The target was an HTH marR-type domain-containing protein from Rhodospirillales: MSDVKLHVGTAEDMAKRFAEAWHKAEQGQDVQESHLTFLDLDSLLAALTNKRMELLRHLHQQPARSVAALARGLGRDYKRVHEDVDALAQLGLIERNKTMVRVTVDEIQASLRL

The starting design was a 66-residue minibinder: MNLREKMKRALELFIKLVNGEASEEEIEELREVVREAIEEAKKSKDPTERGFEGYLYSFLLFLAAQ

This is the structural model for those sequences.
Amino acid sequence: MSDVKLHVGTAEDMAKRFAEAWHKAEQGQDVQESHLTFLDLDSLLAALTNKRMELLRHLHQQPARSVAALARGLGRDYKRVHEDVDALAQLGLIERNKTMVRVTVDEIQASLRL
Amino acid sequence: MNLREKMKRALELFIKLVNGEASEEEIEELREVVREAIEEAKKSKDPTERGFEGYLYSFLLFLAAQ
């Protein structure tokens, strides 16, 4: 598993971070951190709601065999959990296939410049 | 193209897009290459390549907001 650092920033920030990581990889340096940049704070907060963070913490401790099993473990409605899993998977924070649902990172850090 | 080549192409196209220089065809190529790179990075045995998922998802989030 790896760590992810969340940012609110510009498309130029996205390109700069990618280019810096790319340069390190070309030099054979280890690129252990991933960086996910949102265009504004509202988008970040909409993506990482309290319910979705609770889901991530639960799933990190107890990987699930399916979204249905995860919903039962959380005591939450299946459709709502499925929506949360889909959204988090589109951010790369959850990986799922036919046999498992798991969190991809151990730690989420946020860096917000004022 | 291999994964490393796709990532380099994605960066080049993204920079063009940010500079207002990308054609419609280049924007569509960017979407396709980013989606492909994400799927390939997920499968990669190289931890460095897997680490690029977040950077690639950032590009995808930007494209979705356009």
């Amino acid at each position: 598993m790896s760590d992810v650092k969340l940012h609110v920033g510009t498309a130029e920030d996205m390109a700069k971070r990618f280019a810096e990581a790319w340069h390190k990889a070309e030099q054979g340096q280890d690129v252990q951190e991933s960086h996910l940049t949102f265009l504004d704070l509202d988008s970040l907060l909409a993506a990482l709601t309290n319910k979705r963070m609770e889901l991530l913490r639960h799933l990190h401790q107890q990987p699930a065999r399916s979204v249905a099993a995860l919903a039962r473990g959380l005591g939450r409605d299946y459709k709502r959990v499925h929506e949360d899993v889909d959204a988090l998977a589109q951010l790369g924070l959850i990986e799922r296939n036919k046999t498992m649902v798991r969190v991809t990172v151990d730690e989420i850090q946020a860096s917000l410049r004022l | 193209m291999n994964l490393r080549e796709k990532m380099k192409r994605a960066l080049e196209l993204f920079i063009k897009l940010v500079n207002g220089e990308a054609s419609e065809e280049e924007i569509e190529e960017l979407r396709e290459v980013v989606r492909e790179a994400i799927e390939e990075a997920k499968k990669s045995k190289d931890p460095t390549e897997r680490g690029f998922e977040g950077y690639l998802y950032s590009f995808l989030l930007f494209l979705a907001a356009q």

The site centred on a target helix bearing Ala11, Met14, Ala15, Phe18 and Trp22, a largely hydrophobic face. Beside it lay a loop around Val31, a strand from Ser34 to Phe38, and Leu91 on another helix. The binder covered this surface with its first and third helices. Nothing was measured in the lab, so every structure and outcome here is a computed prediction. Each step mutated the binder and compared it with the best design so far, called the reference.

The first step combined Arg4Lys, Lys8Glu and Ala65Leu, and predicted affinity fell sharply. Positions 4 and 8 still touched the target's Trp22, and Leu65 packed on its Leu39. However, Glu8 put a negative charge near the target's Glu26, a plausible source of repulsion, and binder Tyr55 lost a backbone hydrogen bond to target Glu33.

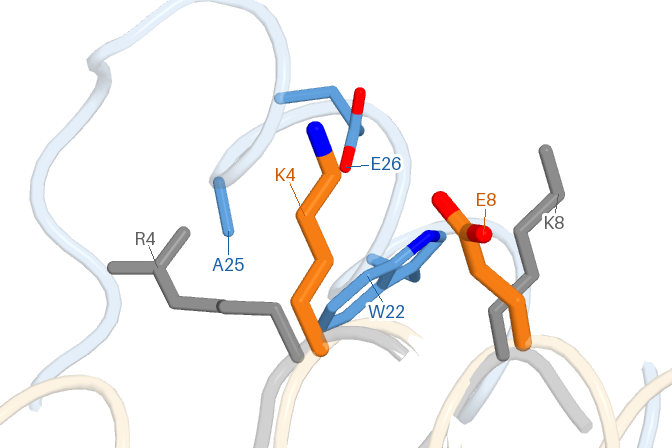
Arg4Lys and Lys8Glu near target Trp22 and Glu26, with old side chains gray, new ones orange and target residues blue. The close-ups each come from a single predicted structure, whose polar contacts are dashed; a bond that most other predictions lack is treated as absent in the text.

With Ser58Thr, in the third helix, predicted engagement faded greatly. Serine had packed on the target's Met14 and hydrogen-bonded to its Thr37 backbone, but the variant could not be docked with confidence. Threonine adds only a methyl group, which suggested very little spare room.

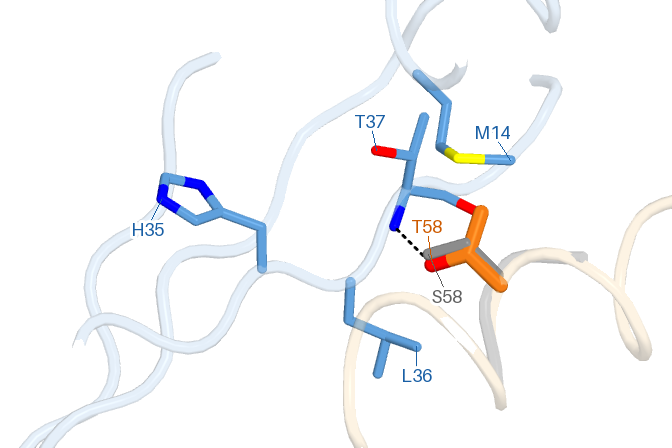
Ser58Thr near target Met14 and Thr37.

Lys45Gly was expected to hold the target about equally tightly. Neither residue made lasting contact from this binder loop, and the reference stayed.

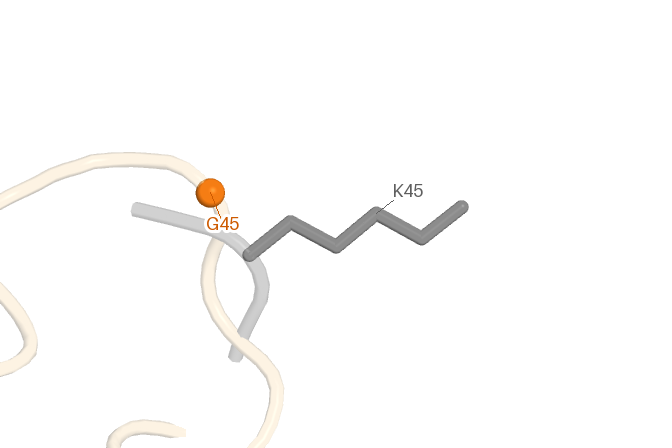
Lys45Gly, with no target residue close enough to draw.

Arg4Tyr with Val18Leu greatly weakened the modelled interface. Tyr4 reached the target's Ala25 as well as Trp22, and Leu18 kept the contact with its Ala11. Binder Tyr57 traded one contact for another. These small shifts did not explain the loss.

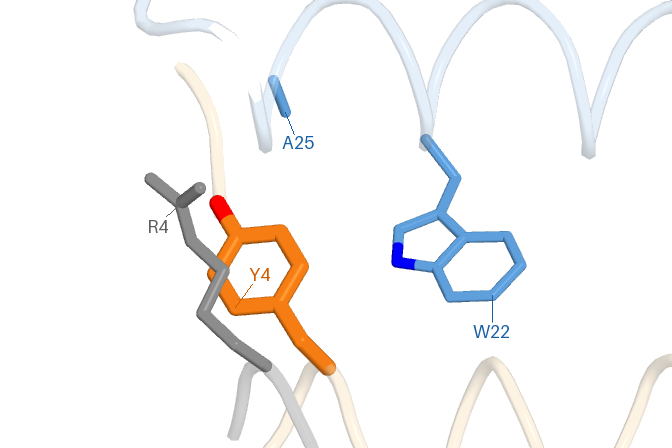
Arg4Tyr near target Trp22 and Ala25.

With Gly51Ala, Glu53Leu and Leu61Arg, the predicted hold was stronger, and this became the reference. Ala51 packed on the target's Val31 and Gln32, replacing glycine's backbone hydrogen bond to Ser34; alanine also suits a helix better. Leu53 made no lasting contact, and Arg61 kept the target's Phe38 and Leu91 but lost Leu36. Binder Arg50 gained a salt bridge with target Glu95. The step could not separate the three contributions.

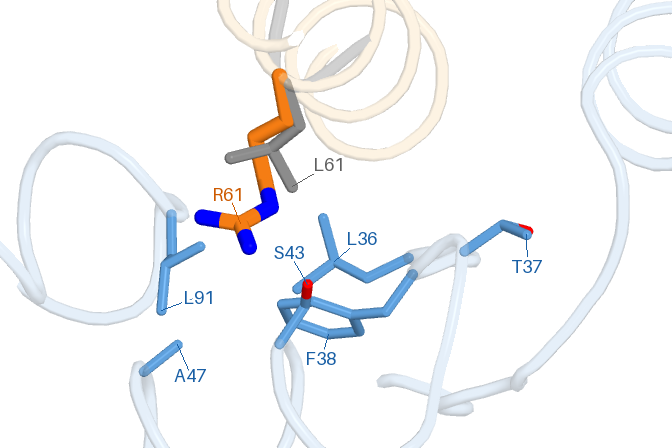
Leu61Arg near target Leu36, Phe38 and Leu91.

Next came Val18Ile, Thr48Phe and Ala51Val, and predicted affinity went down. Ile18 kept valine's contacts. Phe48 reached the target's Trp22 and Ala25 but gave up threonine's hydrogen bond to the Val31 backbone, while Val51 traded Gln32 for Ser34. Binder Phe52 lost target Ala25 and Val31, perhaps crowded by its larger neighbours.

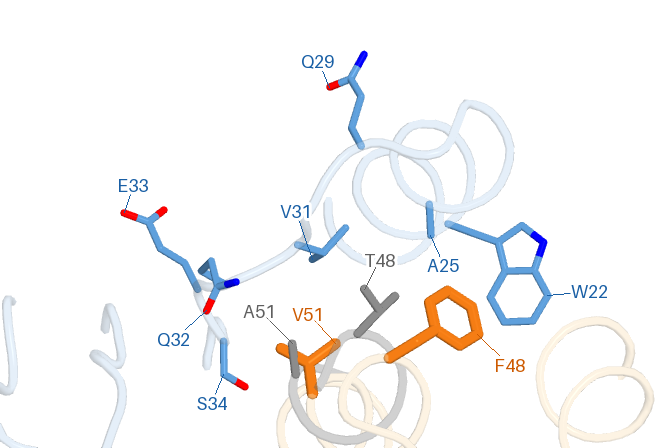
Ala51Val and Thr48Phe near target Trp22, Ala25, Val31 and Ser34.

Under Glu26Asp, in the binder's second helix, engagement likely remained steady. Both acidic side chains stayed clear of the target, and the mutation was not kept.

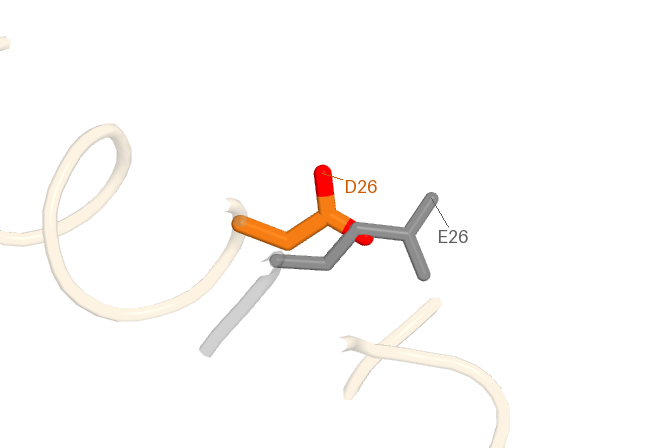
Glu26Asp, with no target residue within drawing range.

Arg50Glu, Arg61Phe and Phe62Val together were expected to hold the target far more weakly. Phe61 reached the target's Leu36, but Glu50 forfeited the salt bridge with its Glu95, and the smaller Val62 no longer covered its Ala11. Either loss could have outweighed the added packing.

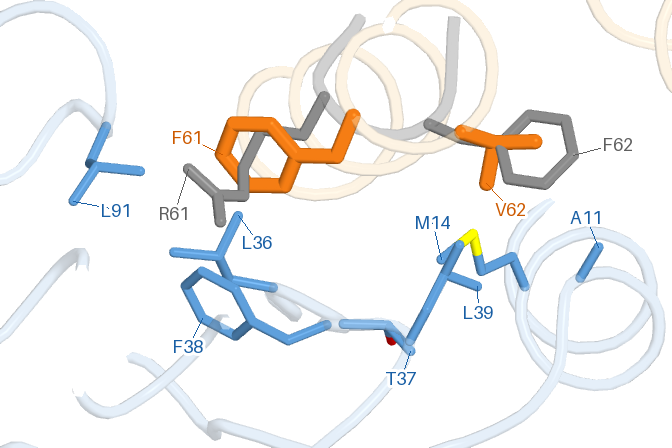
Arg61Phe and Phe62Val near target Ala11, Leu36, Phe38 and Leu39.

Met7Ile left the modelled interface about as strong, and the reference stood. Isoleucine packed on the target's Phe18 and Trp22 just as methionine had, one hydrophobic side chain apparently standing in for another.

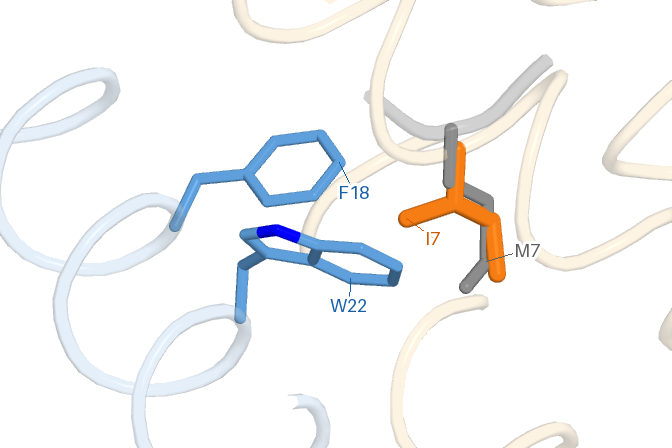
Met7Ile near target Phe18 and Trp22.

In the Arg4His, Leu11Ala and Arg61Glu variant, the predicted hold was much weaker. His4 still met the target's Trp22, but shortening binder Leu11 lost target Ala19 and Trp22, and Glu61 lost target Phe38. Two hydrophobic patches were left less covered, a likely cost.

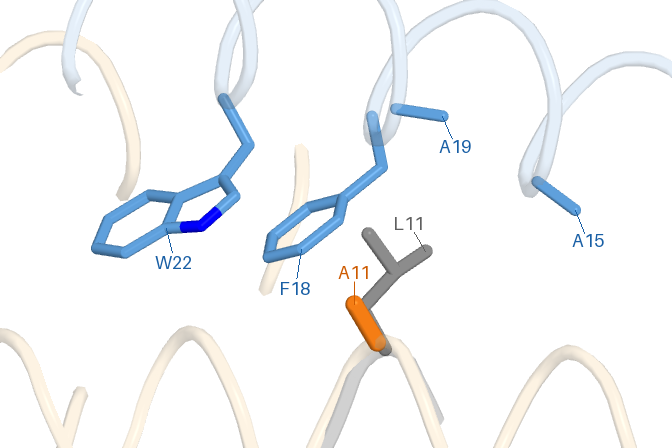
Leu11Ala near target Phe18, Ala19 and Trp22.

Lys8Leu, Ser58Asp and Phe59Trp sent predicted affinity steeply down. Leu8 stayed on the target's Trp22, Asp58 added a hydrogen bond to its Thr37 but left Met14, and Trp59 lost its Ala15. Binder Thr48 and Arg50 also lost their polar links. Burying a charge at 58 or adding bulk at 59 may have shifted the binder.

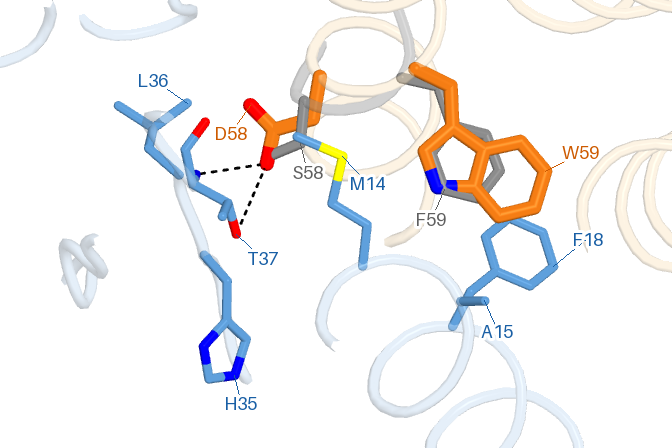
Ser58Asp and Phe59Trp near target Met14, Phe18 and Thr37.

With Arg61Leu, engagement likely intensified, giving a new reference. The restored leucine packed on the target's Leu36, Phe38 and Leu91, a greasy cluster that seemed to suit it better than charged arginine. The earlier gain therefore probably came from Gly51Ala, Glu53Leu or both.

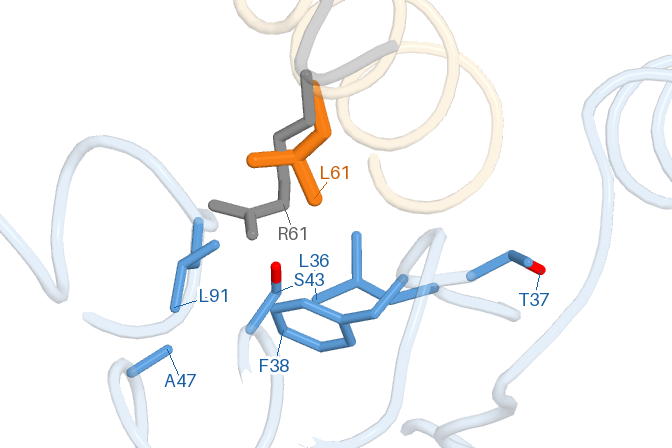
Arg61Leu near target Leu36, Phe38 and Leu91.

Leu53Tyr, Leu56Gln and Leu61Val were expected to loosen the grip greatly. No reliable complex emerged, so there were no new contacts to read. Binder Leu56 had touched the target's Phe18 and Leu61 had filled the cluster, so making one polar and the other shorter plausibly removed useful packing.

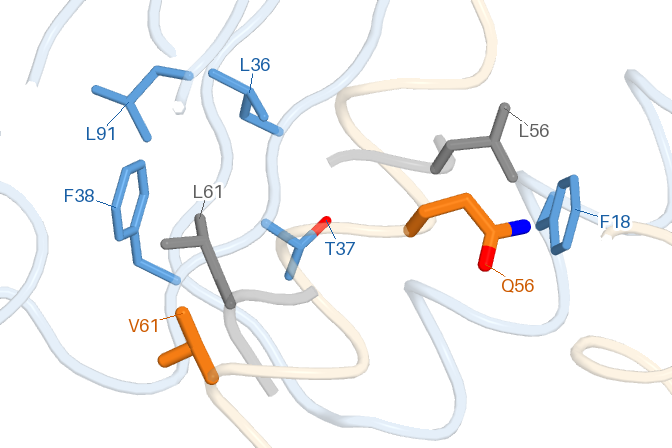
Leu61Val and Leu56Gln near target Phe18, Leu36, Phe38 and Leu91.

Lys8His with Leu11Ile weakened the modelled interface. His8 left the target's Trp22 to hydrogen-bond with its Glu26, while Ile11 kept leucine's partners. Binder Tyr55 lost its bond to target Glu33, and the new polar contact apparently did not compensate.

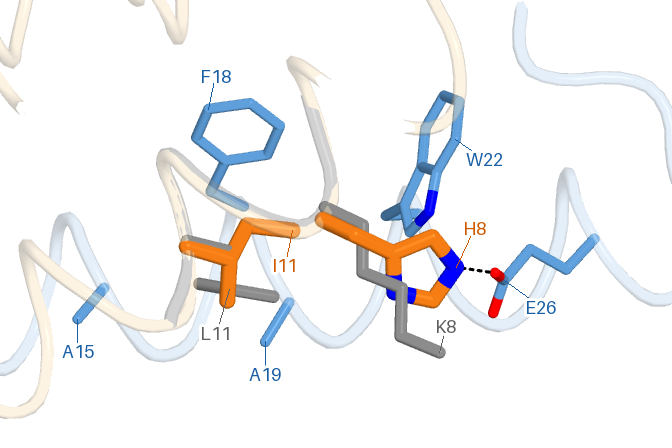
Leu11Ile and Lys8His near target Phe18, Trp22 and Glu26.

With Phe14Val and Leu61Trp, the predicted hold was far weaker. Val14, in the first helix, kept only the target's Ala15, losing Ala11 and Met14. Trp61, despite its size, missed the target's Leu36. One side chain may have been too short and the other too bulky.

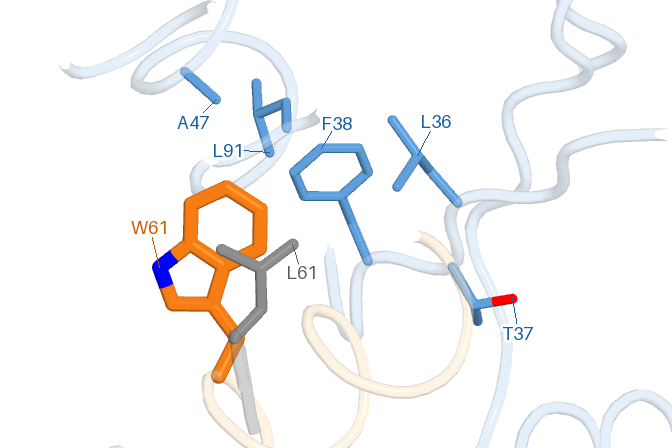
Leu61Trp near target Leu36, Phe38 and Leu91.

For Met7Glu with Lys8Gln, predicted affinity was roughly flat, and neither was kept. Glu7 retained the target's Phe18 but lost Trp22, which Gln8 still touched. Binder Arg4 and Leu11 picked up contacts, perhaps making up the difference.

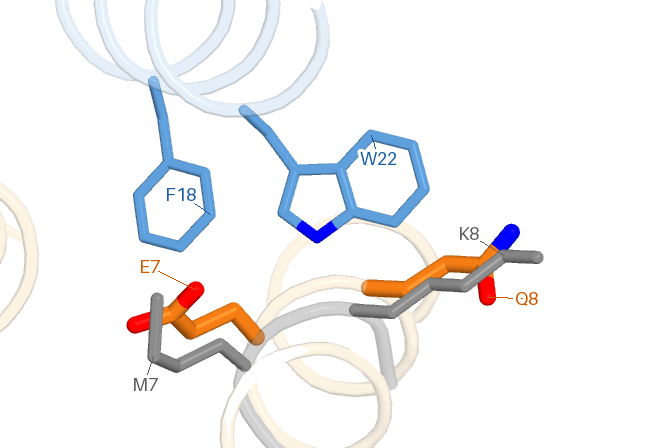
Met7Glu and Lys8Gln near target Phe18 and Trp22.

With Phe14Glu, Ala51Val and Phe62Ile, predicted engagement faded markedly. Ile62 kept phenylalanine's partners, but Glu14 brought a charge to the hydrophobic face and lost the target's Ala11 and Met14. Val51 still packed on the loop, yet hydrogen bonds from binder positions 48, 51 and 54 disappeared, hinting at crowding.

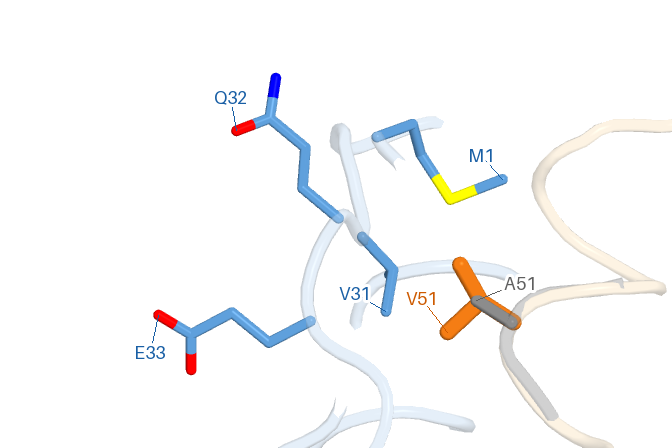
Ala51Val near target Val31, Gln32 and Glu33.

Phe14Leu with Phe59Ala was expected to hold the target more tightly, and became the reference. Ala59 gave up the target's Phe18 and only grazed Met14, while Leu14 shifted from target Ala11 to Phe18, keeping Met14 and Ala15. Binder Lys8 gained a salt bridge with target Glu26. Removing two rings may have let the helices settle better, though neither mutation was tested alone.

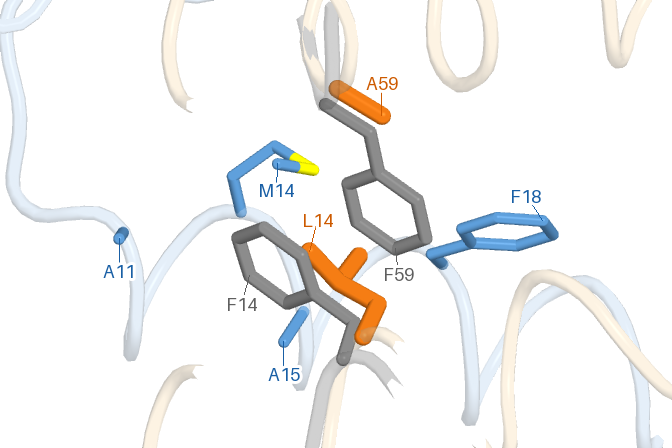
Phe14Leu and Phe59Ala near target Met14, Ala15 and Phe18.

Ala51His with Ala59Tyr greatly weakened the modelled interface. His51 hydrogen-bonded to the target's loop backbone and Tyr59 packed on its Met14. However, binder Leu14 lost that methionine, Lys8 its salt bridge and Thr48 its hydrogen bond. The larger side chains seemed to gain contacts at the expense of existing ones.

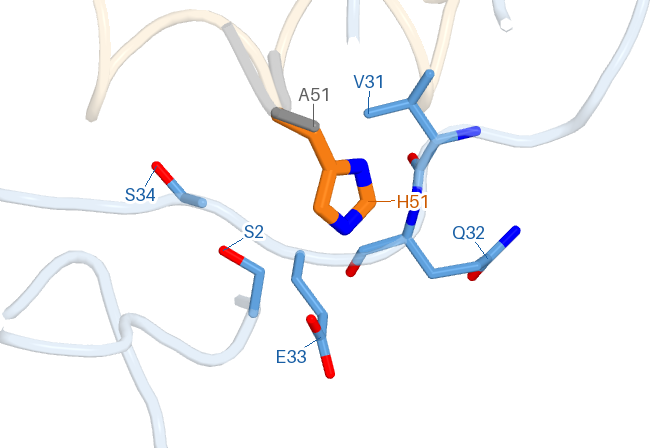
Ala51His near target Val31, Gln32 and Ser34.

The best design overall carried Phe14Leu, Gly51Ala, Glu53Leu and Phe59Ala. Its interface was confidently modelled, and it was predicted to bind far better than the start: MNLREKMKRALELLIKLVNGEASEEEIEELREVVREAIEEAKKSKDPTERAFLGYLYSALLFLAAQ

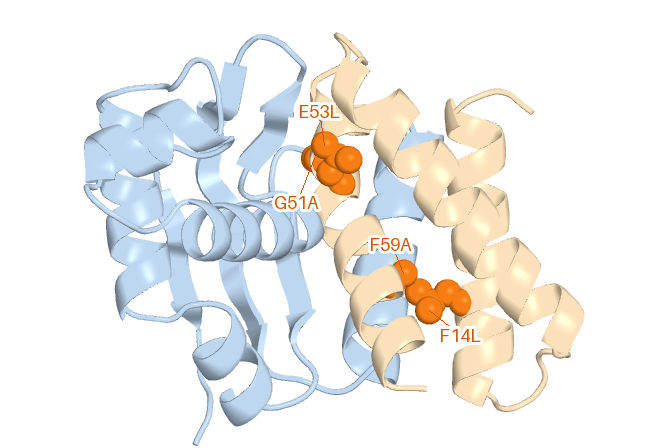
The whole final complex, with the target pale blue, the binder pale orange and the changed side chains as orange spheres.

The predictions favored hydrophobic cover for the target's Met14, Phe18 and Trp22, supplied by binder Leu11, Leu14, Phe52 and Tyr55, although the last two were never varied. They favored leucine at binder position 61 against the target's Phe38 and Leu91, clearly so over arginine. Along the target's loop and strand, binder Thr48, Tyr55 and Ser58 supplied hydrogen bonds to the backbone, and serine was preferred at 58, where even threonine was poorly tolerated. Small alanines at binder positions 51 and 59 accompanied gains, and Lys8 complemented the target's Glu26, though glutamine there appeared acceptable.

The predictions argued against larger residues at binder positions 51 and 58, big aromatics at 59, short side chains at 11 and 14, and acids at 8, 14, 50 or 61. Most of those warnings came from combined mutations and remained inferences. Overall, the favored binder fitted this surface closely and kept its backbone hydrogen bonds, and extra bulk often cost more than its new contacts appeared to return.